# Designing a nanobody against a Rhodococcus monooxygenase

The target is antibiotic biosynthesis monooxygenase from Rhodococcus.

Target sequence: MKYIRLNGRMTFEPKHFEEVAKICHINAEDARQHPGLLEYSFWANAAKDTIYIHEHYADNDALINHLNNMNSGAVTRLLELVTLGTMECAAEDCPETRAALEAFGSPVNYYTPLARR

Starting nanobody, numbered sequentially rather than by an antibody scheme: EVQLVESGGGLVQPGGSLTLSCAASGFTVSENVMAWYRQAPGKKRELVAGIFRDGSTGYMDSVKGRFTISRDNAKNSVYLQMNSLRAEDTAVYYCATERFNFGLRIYKARLEILWGQGTLVTVSS

Modelled complex:
Amino acid sequence: MKYIRLNGRMTFEPKHFEEVAKICHINAEDARQHPGLLEYSFWANAAKDTIYIHEHYADNDALINHLNNMNSGAVTRLLELVTLGTMECAAEDCPETRAALEAFGSPVNYYTPLARR
Amino acid sequence: EVQLVESGGGLVQPGGSLTLSCAASGFTVSENVMAWYRQAPGKKRELVAGIFRDGSTGYMDSVKGRFTISRDNAKNSVYLQMNSLRAEDTAVYYCATERFNFGLRIYKARLEILWGQGTLVTVSS
Repeated sequence: MKYIRLNGRMTFEPKHFEEVAKICHINAEDARQHPGLLEYSFWANAAKDTIYIHEHYADNDALINHLNNMNSGAVTRLLELVTLGTMECAAEDCPETRAALEAFGSPVNYYTPLARR
Repeated sequence: EVQLVESGGGLVQPGGSLTLSCAASGFTVSENVMAWYRQAPGKKRELVAGIFRDGSTGYMDSVKGRFTISRDNAKNSVYLQMNSLRAEDTAVYYCATERFNFGLRIYKARLEILWGQGTLVTVSS
């Protein structure tokens, strides 16, 4: 019962959309090999200047494994093209998870369980 | 160069208290995740406590209510106050910072934990 849900946004100039989308497709395909990664999806707006990112991990080990298997070149290129917005993290209070997300360096807002079906 | 130096370890009776200190250099503690990890003989290192950039803290369940992590930004230092110590708290304690390491010269991105040399805490009757 340690599900981790992350939601984020990337913004970029529309001229970069095609390259950003290619990186997102590659990252989504590679992530199929990551155990415990339950959702890893990218959603574009009509203006093609923003991508919403939805991530869902079974537990902290799944998150750590995903982070340790990302292609470093792809991460580097993506960060040259986009501005990362604040991530919204919904998870059980887990200091190891918070440490991992803080290490990534983007602002993160943390939310713990209140009610769920 | 990044350096973390722990101090304050020693021998203490069950129920006693100790304060561990960590002096950091080469980076600013308030701008980074800082944590204490511990490693008991024959066990894996485990995160004990973390202090995050916004000043909030987190603890492993077995130490909640007994341990307190804090930082002093003026001294660029992090502390672990350990109260109500138990035999199972015996371990080498490490001050650490975590970072996500990536770049054009690195094939896979990875979480890295940068450690100090450690300070031994022994809780023995």

All the structures and binding effects described here are predicted by computation, and none has been measured.

1. What happens with F to Q at position 102, in the binder's CDR3? This candidate underperforms the starting design in silico, so the start remains the reference, the best design so far. The phenylalanine lies against target S72, V75, T76 and L79, while the glutamine version cannot be placed reliably on the target. A polar amide is probably a poor substitute for a ring on this largely nonpolar stretch of helix.

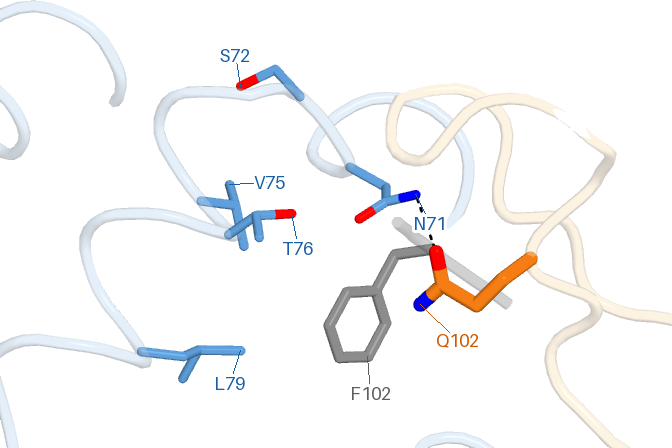
F to Q at position 102, with the old side chain gray, the new one orange, and target N71, S72, V75, T76 and L79 blue. These views use one predicted model apiece and draw its polar contacts as dashes; the text counts only contacts that most of the models share.

2. How does the binder fare with T to Q at position 57 in CDR2, plus E to S at position 98 and K to S at position 108 in CDR3? Predicted binding is far weaker. In the reference, T57 grazes target R98, E98 rests against target A99, and K108 hydrogen-bonds to target N69. The candidate has no dependable modelled complex. Short serines may fail to reach those partners, but no single change can be blamed.

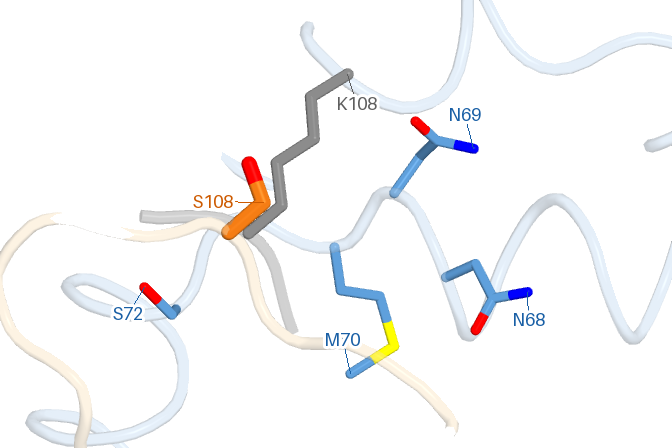
K to S at position 108, beside target N68, N69, M70 and S72.

3. What does F to M at position 100, in CDR3, do? It comes out ahead in the prediction and becomes the reference. Methionine keeps the contacts with target L67 and F104 and the backbone hydrogen bond to target A103, and also fits against A103 itself. Binder F102 loses its contact with target T76. A flexible nonpolar chain may follow this surface more closely than a rigid ring.

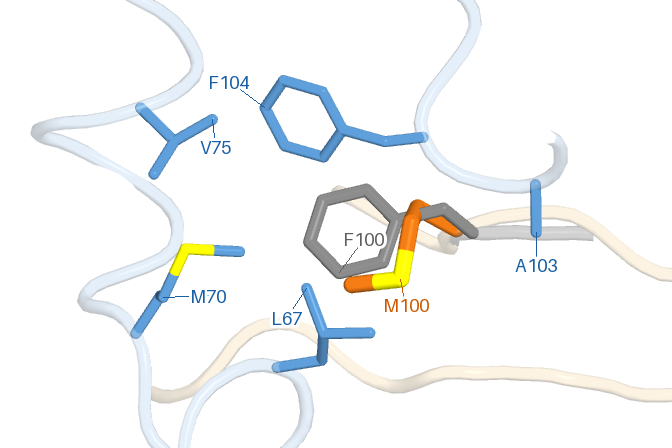
F to M at position 100, among target L67, M70, V75, A103 and F104.

4. What about A to F at position 109, further along CDR3? The change is predicted to be severely damaging. The alanine sits against target M70, and their backbones share a hydrogen bond. With phenylalanine, no convincing arrangement emerges, plausibly because there is too little room for a ring where the two backbones run so close.

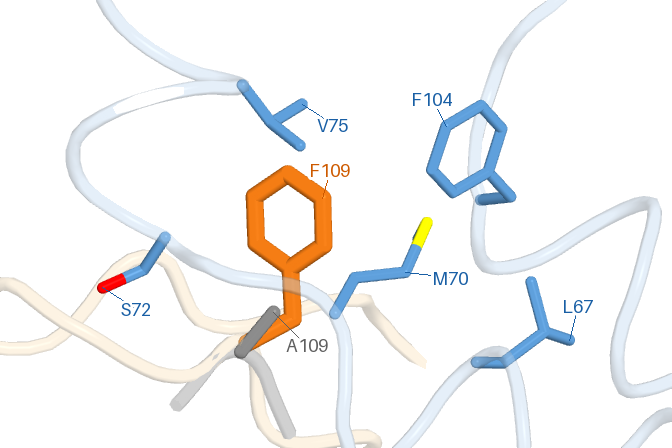
A to F at position 109, near target L67, M70, S72, V75 and F104.

5. What follows from T in place of the aromatic residue in CDR2, F to T at position 52? The candidate falls far behind in the prediction. The reference's ring spans target R98, A99 and E102 along a helix, whereas the threonine version's placement is uncertain. A small, branched side chain probably cannot cover the same surface.

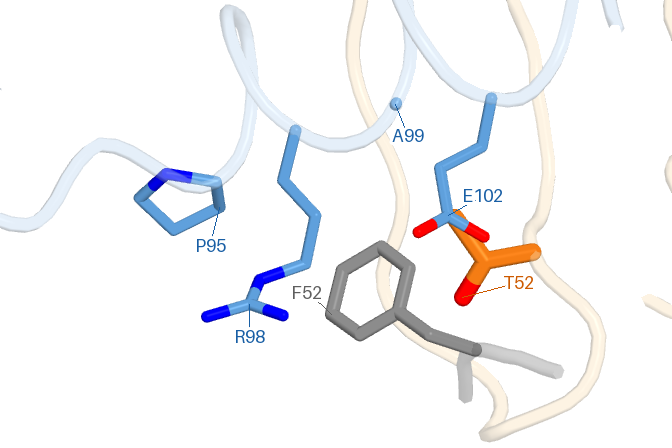
F to T at position 52, facing target P95, R98, A99 and E102.

6. What comes of combining F to Y at position 52, G to A at position 58 and K to R at position 108? Predicted binding is weaker. In CDR2, Y52 adds a hydrogen bond to the backbone of target P95 but leaves target A99, and A58 makes fuller contact with P95. Binder R108 gains a salt bridge to target D30. Meanwhile, binder K64 loses its salt bridge to target D93, and binder R53 moves a hydrogen bond from the backbone of target E102 to that of G105. These mixed shifts do not single out a cause.

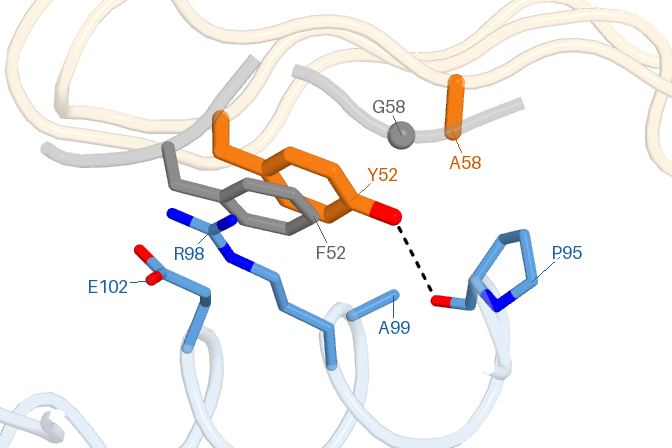
F to Y at position 52 and G to A at position 58, with target P95, R98, A99 and E102.

7. How does E to W at position 98 compare with the reference? It underperforms in silico. Tryptophan keeps the contact with target A99 and extends to target A100, while the salt bridge between binder D54 and target R98 disappears. The large ring may be awkward to accommodate, though the contacts alone do not establish this.

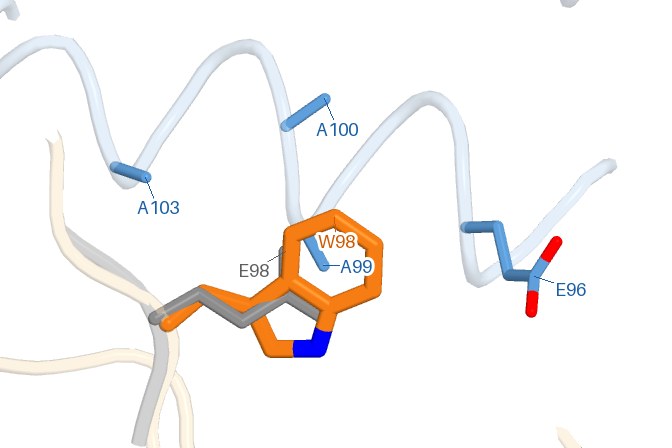
E to W at position 98, near target E96, A99, A100 and A103.

8. And E to L at position 98? This change is predicted to be advantageous, and it joins M100 in the reference. Leucine meets target A99 just as glutamate does. Elsewhere, binder M60 gains contact with target P95, and the backbone of binder F102 bonds to target S72. The D54 salt bridge to target R98 is lost here too, so that loss alone is unlikely to explain the tryptophan result. A medium-sized nonpolar side chain seems to suit this alanine-rich face better than a charged or very bulky one.

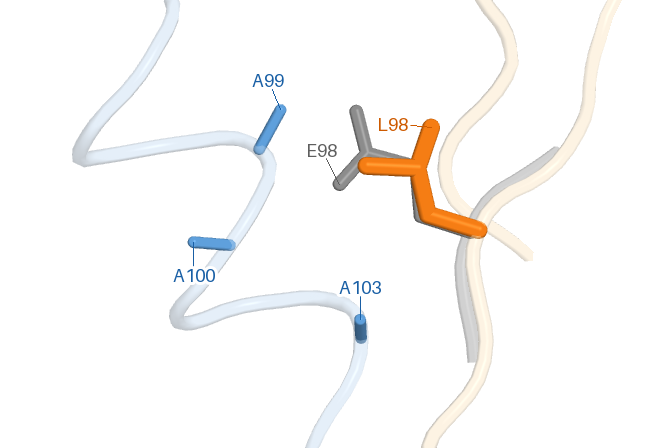
E to L at position 98, facing target A99, A100 and A103.

9. What is the effect of V to L at position 33 in CDR1, with L to Y at position 98 and R to I at position 99 in CDR3? The candidate underperforms badly in silico. In the reference, V33 touches target A99 and E102, L98 also touches A99, and R99 only skims target A103. No trustworthy complex is obtained for the candidate. Enlarging two side chains that meet the same alanine could cause crowding, but the three effects cannot be separated.

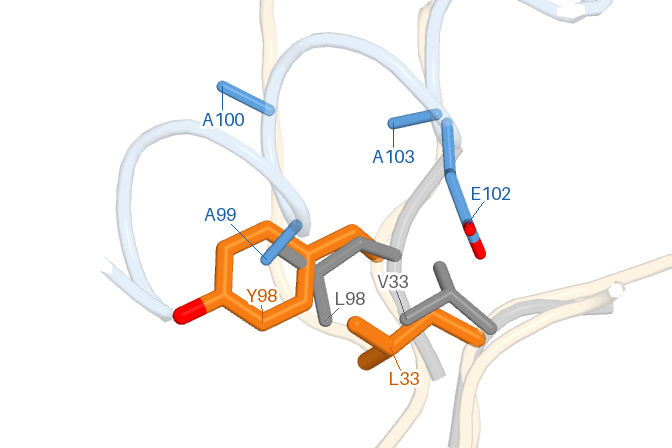
V to L at position 33 and L to Y at position 98, with target A99, A100, E102 and A103.

10. Where does R to W at position 53, in CDR2, leave the design? It comes out behind in the prediction. Arginine forms a salt bridge with target E102 and a hydrogen bond to its backbone. Tryptophan spreads across target E102, G105, S106 and P107 and bonds to E102 through its own backbone, but carries no charge. The wider coverage apparently does not repay the lost charge pairing.

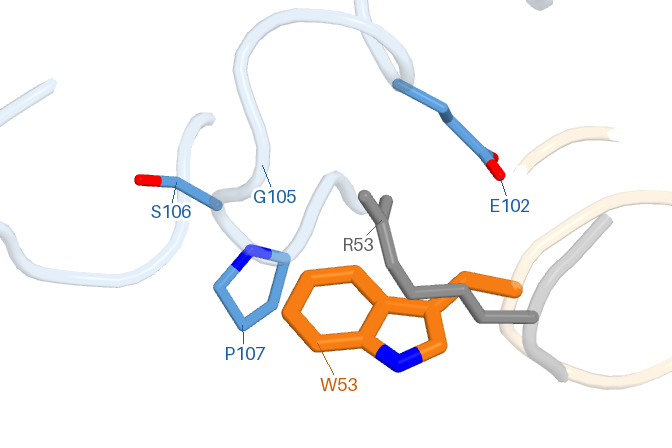
R to W at position 53, beside target E102, G105, S106 and P107.

11. What does L to S at position 98 bring? Predicted binding is weaker than for the reference. Leucine sits against target A99, whereas serine only brushes target A99 and A103, and binder M60 loses contact with target P95. Serine is probably too small and polar to fill this space, consistent with a preference for moderate nonpolar bulk.

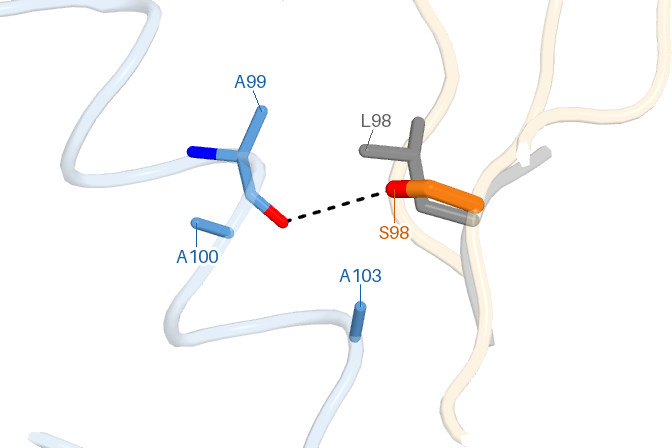
L to S at position 98, near target A99, A100 and A103.

12. How does L to V at position 111, late in CDR3, turn out? It is predicted to be damaging. Both residues bond to target N68 through their backbone, and valine adds contact with target L67. Binder F102, however, trades its hydrogen bond to target S72 and its contact with target F104 for contacts with S72 and T76. Valine's branch close to the backbone may shift the loop, although the contacts give no clear explanation.

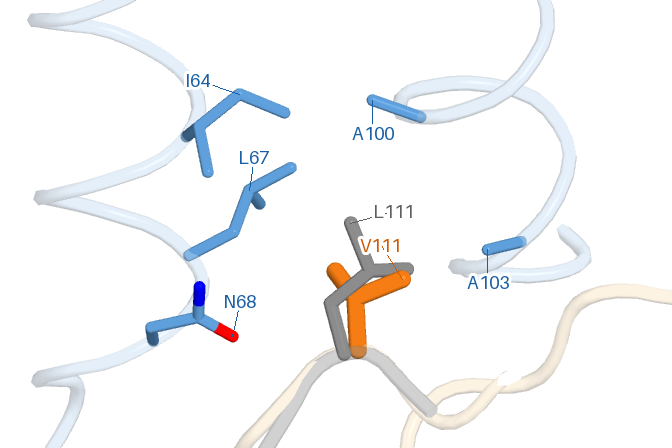
L to V at position 111, among target I64, L67, N68, A100 and A103.

13. What happens in CDR3 with R to K at position 105, K to R at position 108 and R to K at position 110? The set is predicted to be tolerated, with about the same result, and the reference is kept. Before and after, position 105 has no lasting target contact, 108 lies against target N69, and 110 just reaches target L67 and N68. Preserving both charge and contacts probably accounts for the similar outcome.

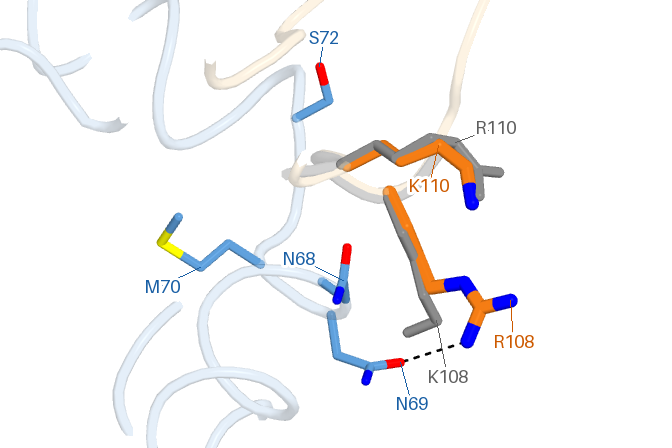
K to R at position 108 and R to K at position 110, with target N68, N69, M70 and S72.

14. What about R to V at position 99? Predicted binding is essentially unchanged, and the reference keeps its arginine. Either side chain makes only glancing contact with target A103, which suggests that this position contributes little. Binder D54 regains its salt bridge to target R98 and binder K108 its hydrogen bond to target N69, without evident benefit.

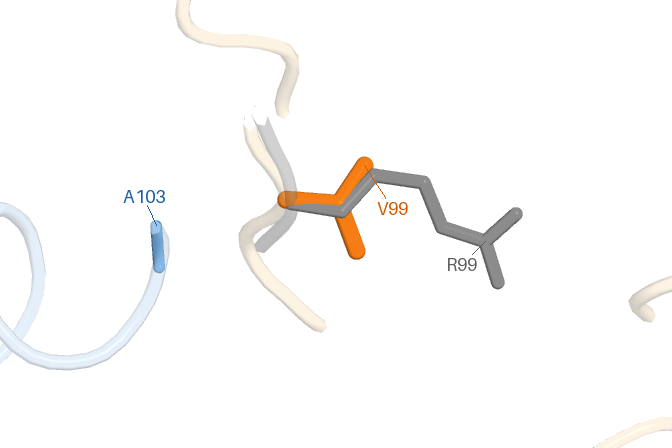
R to V at position 99, next to target A103.

15. How do F to Y at position 52, M to F at position 100 and R to K at position 110 act together? The candidate comes out about level in the prediction and is not carried forward. Y52 keeps the ring's contacts and adds a hydrogen bond to the backbone of target P95. F100 still meets target L67 and F104 but lacks the backbone bond to target A103, and K110 stays peripheral. Since methionine is favored at 100 when changed alone, a gain at 52 may be offsetting a loss there.

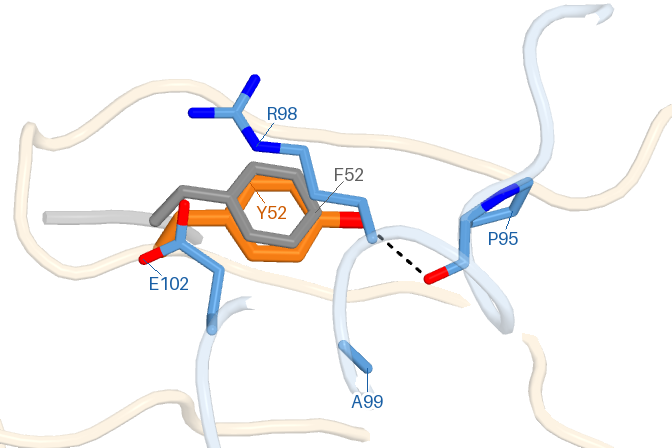
F to Y at position 52, beside target P95, R98, A99 and E102.

16. What results from F to E at position 52? Predicted binding is much weaker. Glutamate gives up the ring's contacts with target R98 and A99 and puts a negative charge close to target E102. Binder S56 also loses its hydrogen bond to target R98. Charge repulsion probably adds to the cost of removing the ring, a cost that the threonine candidate also suggests.

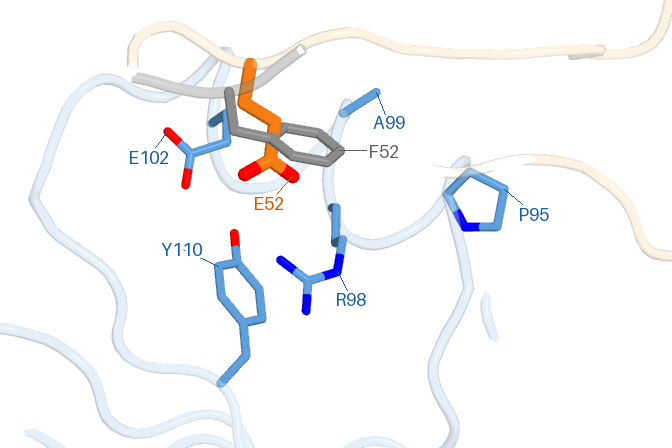
F to E at position 52, with target P95, R98, A99, E102 and Y110.

17. What comes of F to Y at position 52, with L to G at position 104 and A to T at position 109 in CDR3? This candidate outperforms the reference in silico and replaces it. Y52 again bonds to the backbone of target P95 while covering target R98, A99 and E102. G104 lightly touches target S72, replacing a leucine with no stable partner. T109 keeps alanine's interactions, adds hydrogen bonds to the backbone of target L67 and M70, and contacts S72. Its small hydroxyl-bearing side chain plausibly fits where phenylalanine would not, but the credit belongs to the three changes together.

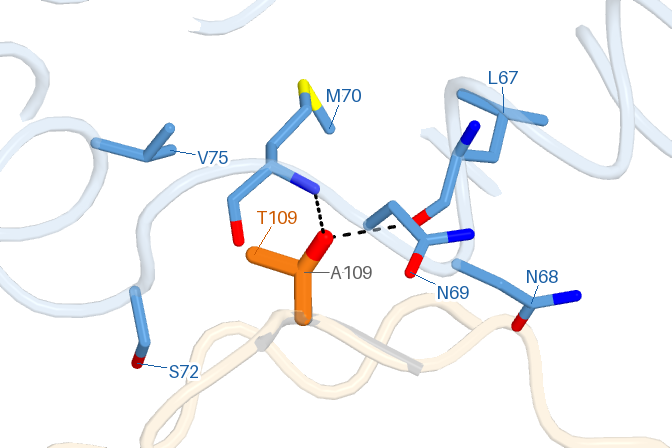
A to T at position 109, among target L67, N68, N69, M70, S72 and V75.

18. How does the design respond to R to L at position 53, L to V at position 98 and I to F at position 106? It comes out behind in the prediction, and the reference stands. L53 still touches target E102 but loses arginine's salt bridge to it and the hydrogen bonds to the backbone of target G105 and S106. V98 contacts target A99 and A103. In CDR3, F106 has no lasting contact, whereas the isoleucine's backbone bonds to target S72. The lost polar interactions are a likely cause, though no change is isolated.

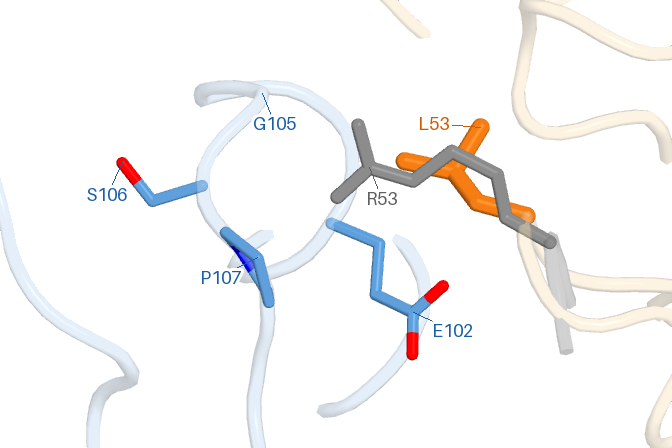
R to L at position 53, near target E102, G105, S106 and P107.

The best design overall is candidate 17, with a confidently modelled interface and far stronger predicted binding than the start. It carries F to Y at position 52, E to L at position 98, F to M at position 100, L to G at position 104 and A to T at position 109.

Final sequence: EVQLVESGGGLVQPGGSLTLSCAASGFTVSENVMAWYRQAPGKKRELVAGIYRDGSTGYMDSVKGRFTISRDNAKNSVYLQMNSLRAEDTAVYYCATLRMNFGGRIYKTRLEILWGQGTLVTVSS

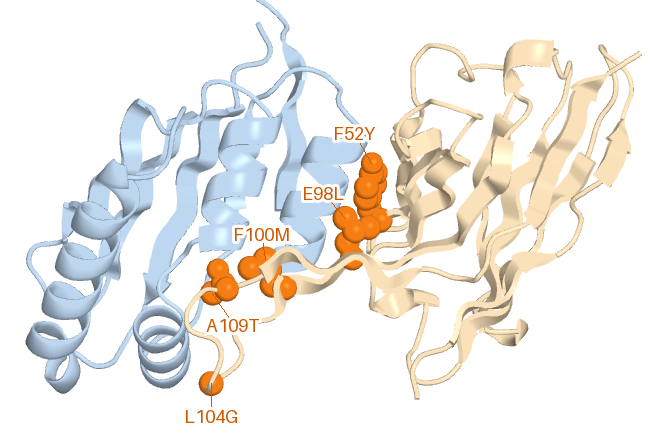
The whole final complex, with the target pale blue, the binder pale orange, and side chains that differ from the start as orange spheres.

Against this target, the predictions favor an interface carried mainly by CDR2 and CDR3. In CDR2, they favor an aromatic ring at position 52, F or Y, over target R98, A99 and E102, and arginine at 53 to pair with E102. Binder D54 and S56 supply polar partners for target R98, although neither is varied here.

In CDR3, the predictions favor nonpolar side chains of matching size and shape: leucine at 98 against target A99, methionine at 100 against target L67, A103 and F104, phenylalanine at 102 against target V75 and L79, and leucine over valine at 111. The loop's backbone bonds to target N68, M70 and S72, and this close approach appears to need a small residue at 109, either alanine or threonine. Binder positions 99, 105 and 110 lie at the margins and seem to tolerate the substitutions tried.

The predictions argue against a small or acidic residue at 52, loss of the positive charge at 53, a tiny, acidic or very bulky residue at 98, a polar amide at 102, and a large ring at 109. Extra contacts alone do not ensure stronger predicted binding, so the size and charge of each side chain should suit the patch of target it faces.